Designing a minibinder against an ABC-type transport auxiliary lipoprotein domain

An arginine stands on a target loop beside a run of strands, where nonpolar side chains mingle with charged ones. The target is an ABC-type transport auxiliary lipoprotein component domain-containing protein from unclassified Lentisphaerota, and the binder is a helical protein of 83 residues. All structures and binding effects here are computed, and none is measured.

Target sequence: MFPLTSHSSLQTLSRMAATALLSAALLSAGCLNSAKTRYFLLSPTATPTADAAKPTTSMVFIRNCQLPDYLDRTEMVMRKSQNEVVFRDFDNWAQMPEKMIQRILRENLIRIIGAENVAGDKAPQSRSDILQIDYEFNQLDPTTDGVLKVDVDCRLHTLPAKAETIHNLSFTIPLANESGDAIADAINQALARIAEETAAMLK

Starting binder: SRWERLQKEAKEKYGDKMKEIFKAVKEGNDEELRKYFDDDDVEVLKEEFEVTKALLGDSDDDAEYHFDFFMQKVIEHQRKKRQ

That arginine is the target's R63. The starting binder approaches it and the neighbouring strands with helices 4 and 5, while helix 1 lies near the target's E136. Each mutant is built from, and compared with, the incumbent, meaning the best design so far.

1. Q: What do V51I in helix 4 and Q72E in helix 5 do together? A: They are predicted to improve binding. The binder's V51 makes a backbone hydrogen bond with the target's A123, whereas I51 rests against the target's F61. The binder's Q72 only grazes the target, but E72 forms salt bridges with the target's R63 and R155. Both an acid between arginines and a larger aliphatic group beside a ring make chemical sense, though their shares cannot be separated. This mutant becomes the incumbent.

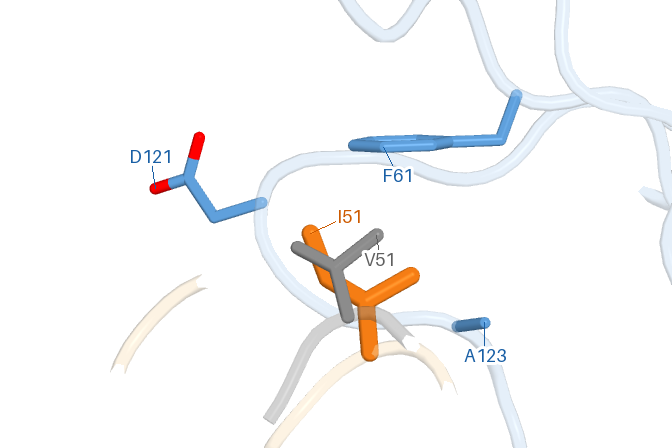
V51I near the target's F61, D121 and A123, with the old binder laid onto the new pose; close-ups show the old side chain gray, the new one orange and target residues blue. In every panel, a dashed line is a polar contact in that particular model; the text follows the consensus of the predictions, so the two can differ.

2. Q: How does K80E, in helix 5, fare? A: It is expected to hurt binding. The binder's K80 forms a salt bridge with the target's E98, while E80 merely brushes the target's Q66. Reversing the charge removes that pairing and probably faces an acidic patch with another acid. K80 stays.

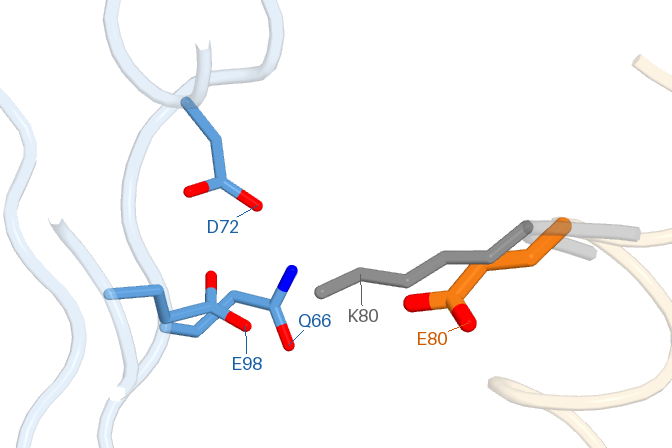
K80E with the target's Q66, D72 and E98.

3. Q: What follows from F69Y and E76M, both in helix 5? A: This mutant is expected to be a weaker binder. The binder's Y69 keeps a backbone hydrogen bond to the target's R63 and adds hydrogen bonds to R63 and Q132. The binder's M76 touches the target's N64 and Q66 but cannot reproduce E76's hydrogen bonds to them. The binder's D62 and Y65 also lose their polar links to the target. These losses may outweigh the gains, and neither replacement is kept.

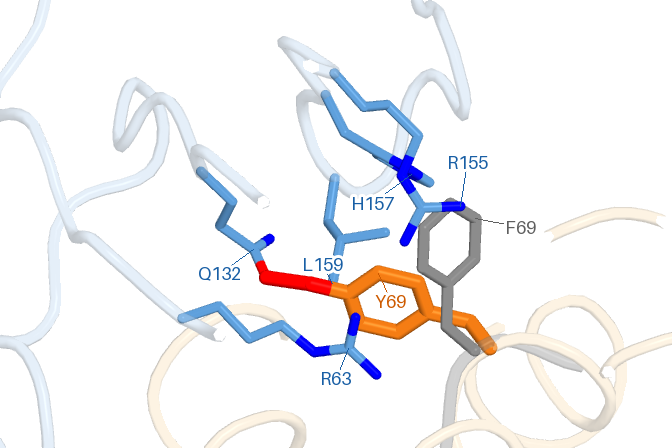
F69Y with the target's R63, Q132, R155, H157 and L159.

4. Q: What is the effect of D61E, in helix 5? A: It is predicted to impair binding. The binder's D61 just skims the target's K162, and E61 has no lasting contact. Elsewhere, the binder's L56 meets the target's L159 as T52 leaves it. These small shifts do not clearly explain the result. The incumbent stands.

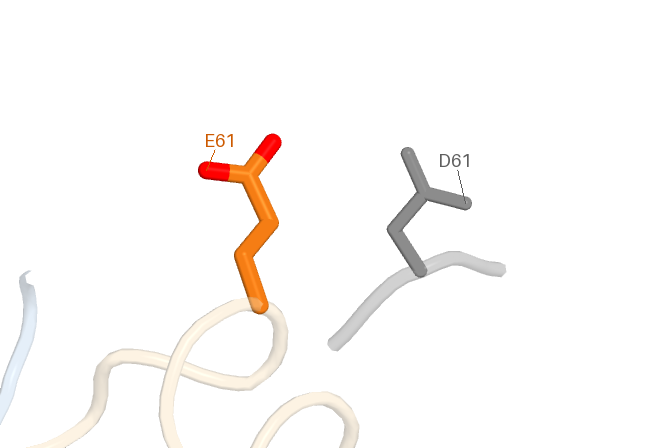
D61E, with the old binder laid onto the new pose and no target residue close enough to draw.

5. Q: What about L55W in helix 4 with K73W in helix 5? A: A far weaker binder is expected. The binder's L55 lies against the target's S128, D129, I130 and L159, while W55 keeps I130 and L159 and reaches P160. The binder's W73 gives up K73's hydrogen bond to the backbone of the target's R63, and the binder's I51, T52 and H66 lose nonpolar contacts. The bulky rings may shift the helices, but either could be responsible. Both are dropped.

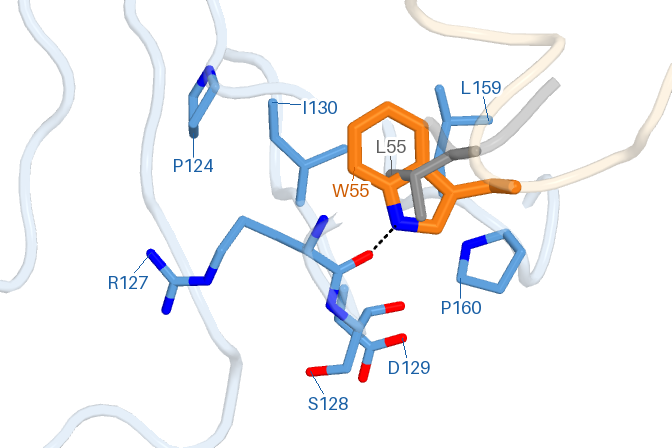
L55W with the target's P124, R127, S128, D129, I130, L159 and P160.

6. Q: How do M18Y in helix 2 and E72P in helix 5 perform? A: They are predicted to impair binding severely, and the complex cannot be modelled reliably. The binder's M18 has no stable target contact, whereas its E72 pairs with the target's R63 and R155. Proline removes that charge and tends to disrupt helices, making it the likelier cause, although M18Y could disturb the fold. The incumbent remains.

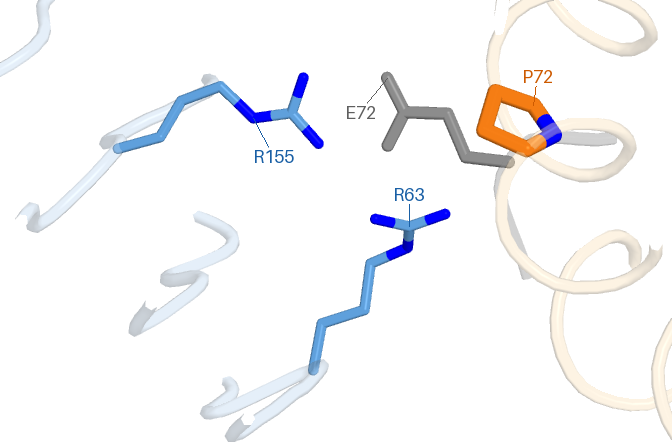
E72P with the target's R63 and R155, the mutant laid onto the earlier design's pose.

7. Q: What happens with W3M in helix 1 and I51M in helix 4? A: The pair is expected to hurt binding greatly, leaving the binder's placement uncertain. In the incumbent, W3 spreads across the target's D134, E136, D153, R155 and I166, and I51 meets the target's F61. Flexible methionines may replace a broad ring and a branched side chain poorly, but the separate effects are unknown. Neither carries forward.

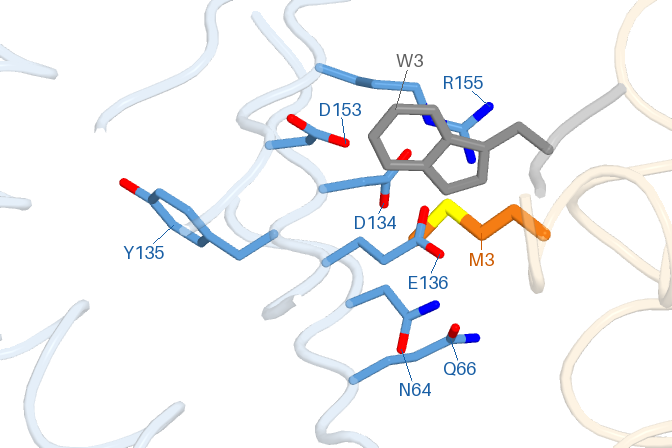
W3M with the target's N64, Q66, D134, Y135, E136, D153 and R155.

8. Q: What comes of E48K and L55F, both in helix 4? A: This mutant is expected to be a much weaker binder, with no trustworthy bound arrangement. The binder's E48 forms a salt bridge with the target's R63, which a lysine would probably repel. How the binder's F55 would sit in L55's place by the target's I130 and L159 is unresolved. The mutant is set aside.

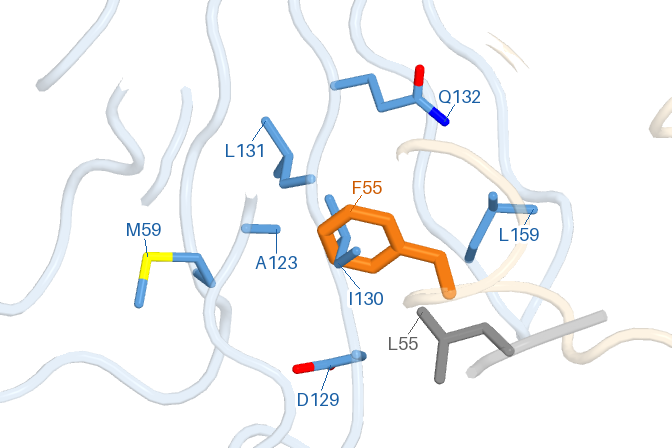
L55F with the target's M59, A123, D129, I130, L131, Q132 and L159, the mutant laid onto the earlier design's pose.

9. Q: What does Y65A do in helix 5? A: This replacement is predicted to impair binding sharply. The binder's Y65 hydrogen-bonds to the target's H157 and leans against H157 and K162, while A65 hardly reaches K162. The salt bridge from the binder's D62 to that lysine also disappears. The tyrosine appears to supply both its own contacts and support for its neighbours, and it stays.

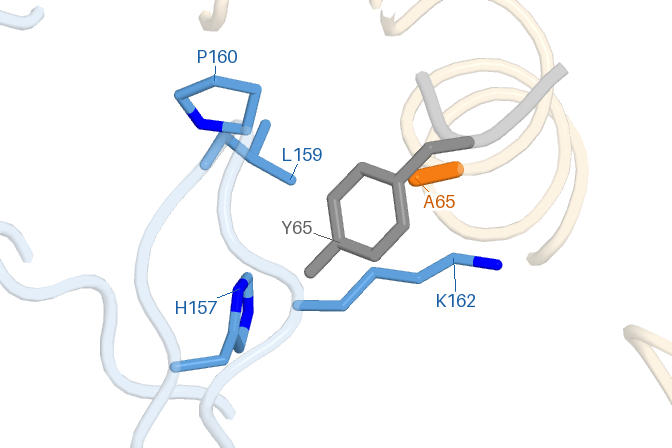
Y65A with the target's H157, L159, P160 and K162.

10. Q: How does L55Y, in helix 4, compare? A: It is expected to be a stronger binder. Like the leucine, the binder's Y55 contacts the target's D129, I130 and L159, and it adds a hydrogen bond to the backbone of the target's R127. A ring tipped with a hydroxyl seems to suit this meeting of nonpolar surface and exposed loop backbone. Phenylalanine and tryptophan lack that hydroxyl, though their mutants also carry other replacements. The Y55 mutant is now the incumbent.

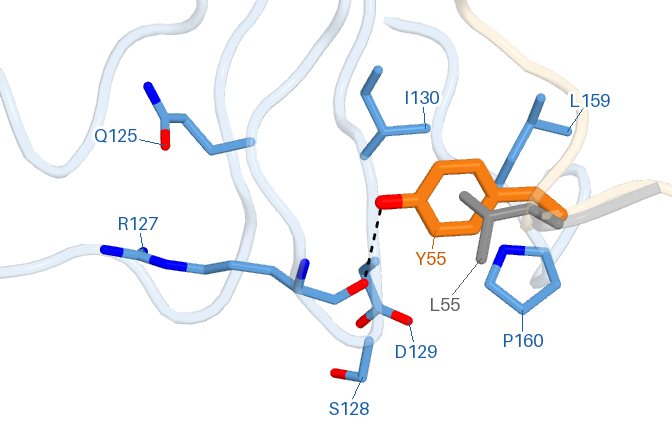
L55Y with the target's Q125, R127, S128, D129, I130, L159 and P160.

11. Q: What results from E48K in helix 4 with F69W in helix 5? A: Together they are expected to hurt binding badly, and no dependable complex emerges. The binder again loses the acid that E48 offers the target's R63. Its W69 may also crowd the space where F69 meets the target's R155 and H157. E48K is common to this mutant and mutant 8, which casts suspicion on it without isolating it. The incumbent holds.

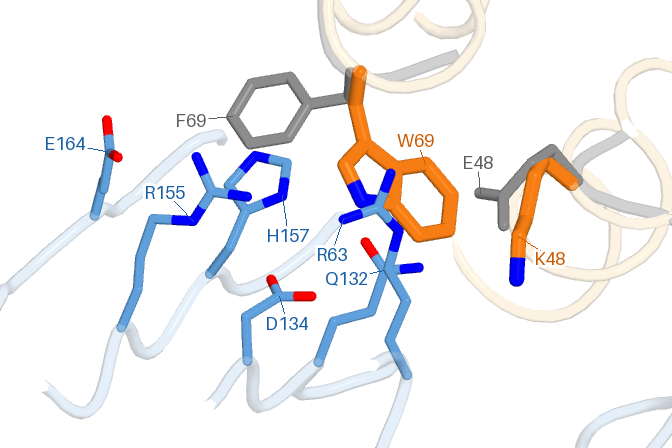
F69W and E48K with the target's R63, Q132, D134, R155, H157 and E164, the mutant laid onto the earlier design's pose.

12. Q: How do Y65K and H66R, neighbours in helix 5, turn out? A: They are predicted to impair binding markedly. The binder's K65 loses the tyrosine's hold on the target's H157 and scarcely meets the target's K162, a like charge. The binder's R66 keeps H66's contact with the target's L159 and adds a hydrogen bond to the backbone of P160. Given Y65A, losing the tyrosine is the probable cause. Both are discarded.

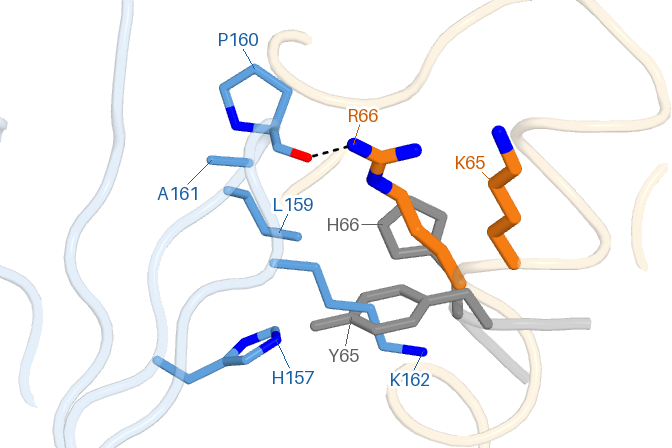
Y65K and H66R with the target's H157, L159, P160, A161 and K162.

13. Q: What is the effect of W3N in helix 1 plus Y55I in helix 4? A: A far weaker binder is expected, and its position on the target is unclear. The binder's N3 is much smaller than the tryptophan that spans the target's strands, and its I55 has no hydroxyl to offer the target's R127 backbone. Either loss could matter, so the blame cannot be divided. W3 and Y55 remain.

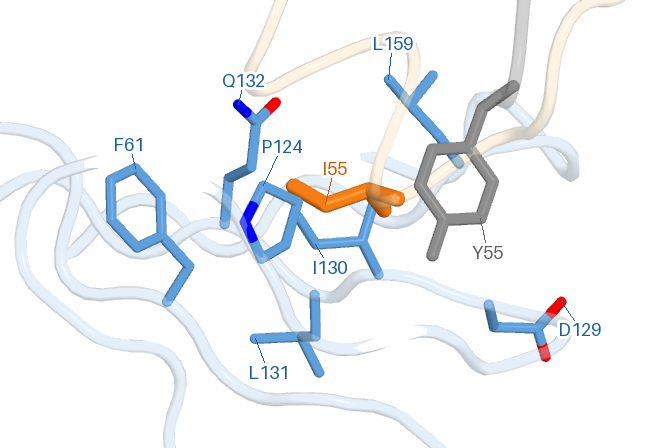
Y55I with the target's F61, P124, D129, I130, L131, Q132 and L159, the mutant laid onto the earlier design's pose.

14. Q: What do E76N in helix 5 and Q83Y at the binder's C-terminus do? A: They are expected to help binding. The binder's E76 hydrogen-bonds to the target's N64 and Q66, and N76 keeps only the link to Q66. The binder's Y83 loses Q83's hydrogen bond to the target's D69 and just grazes it. The contacts do not explain the gain, although removing a negative charge near an acidic region might contribute. Both replacements enter the new incumbent.

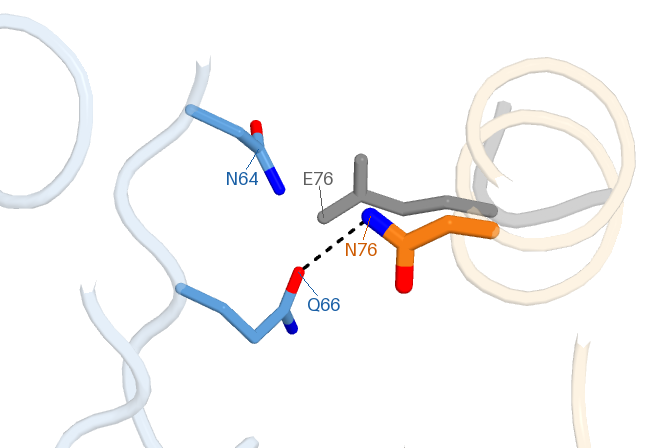
E76N with the target's N64 and Q66.

15. Q: How does A54L in helix 4 fare alongside E72P in helix 5? A: This combination is predicted to impair binding heavily, and yields no credible docking. The binder's A54 has no persistent target contact, while its E72 bridges the target's R63 and R155 despite lying near the acidic D134. As in mutant 6, lost charge and a distorted helix are plausible causes, though the proline is again not tested alone. Neither replacement is retained.

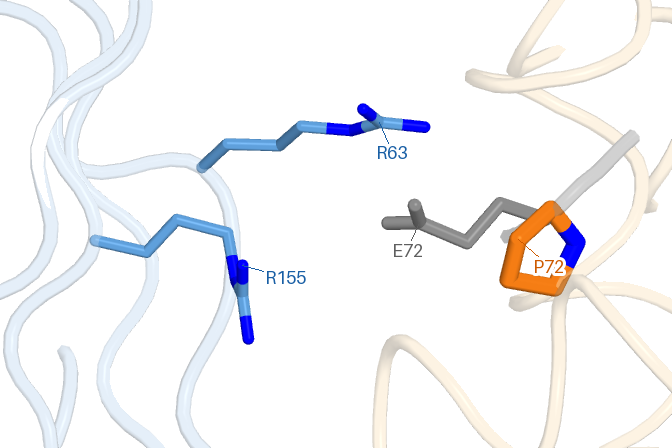
E72P with the target's R63 and R155.

16. Q: What follows from R2K in helix 1 and D62W in helix 5? A: They are expected to hurt binding substantially. The binder's K2 preserves R2's salt bridge with the target's E136 and hydrogen-bonds to the target's Q66. The binder's W62 loses D62's salt bridge with the target's K162 and finds no regular partner. The binder's Y55 also loses its bond to the target's R127 backbone. D62W looks the likelier cause, but is not isolated. The incumbent is unchanged.

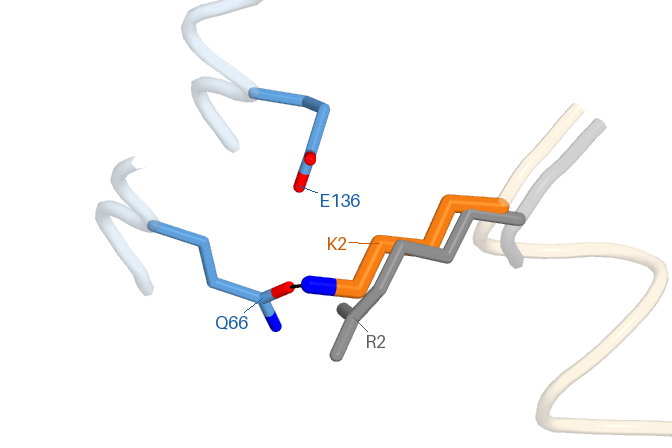
R2K with the target's Q66 and E136.

The best design overall is mutant 14, carrying V51I, L55Y, Q72E, E76N and Q83Y. It is predicted to be a far stronger binder than the start, and its interface is modelled with confidence.

Final binder: SRWERLQKEAKEKYGDKMKEIFKAVKEGNDEELRKYFDDDDVEVLKEEFEITKAYLGDSDDDAEYHFDFFMEKVINHQRKKRY

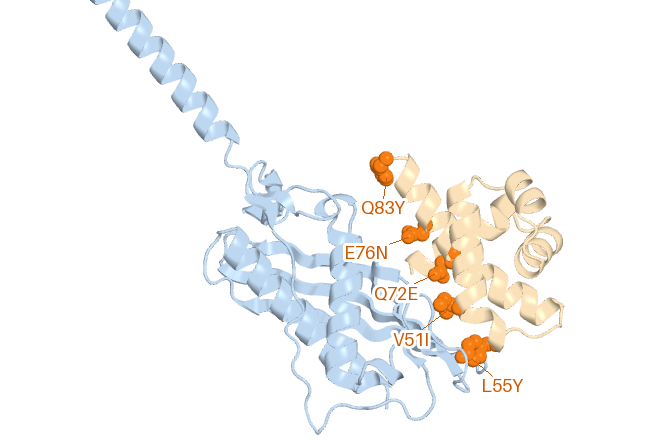
The whole final complex, with the target pale blue, the binder pale orange and side chains that differ from the start as orange spheres.

What does this target want from a binder? The predictions favor complementary charges: binder acids at 48 and 72 for the target's R63 and R155, an acid at 62 for its K162, and bases at 2 and 80 for its E136 and E98. They also favor tyrosines at binder positions 55 and 65, where a ring covers target surface while hydrogen-bonding to the target's R127 backbone or H157. Single replacements support positions 55, 65 and 80 directly, while the rest depends on paired changes and modelled contacts.

The favored design also keeps the binder's W3 and F69 against the target's strands, I51 beside the target's F61, and a neutral, polar N76 by the target's Q66. The predictions argue against reversing paired charges, putting proline in helix 5, removing the interface's aromatic rings, lengthening the binder's D61, and adding bulk or new hydrogen bonds at the cost of established contacts.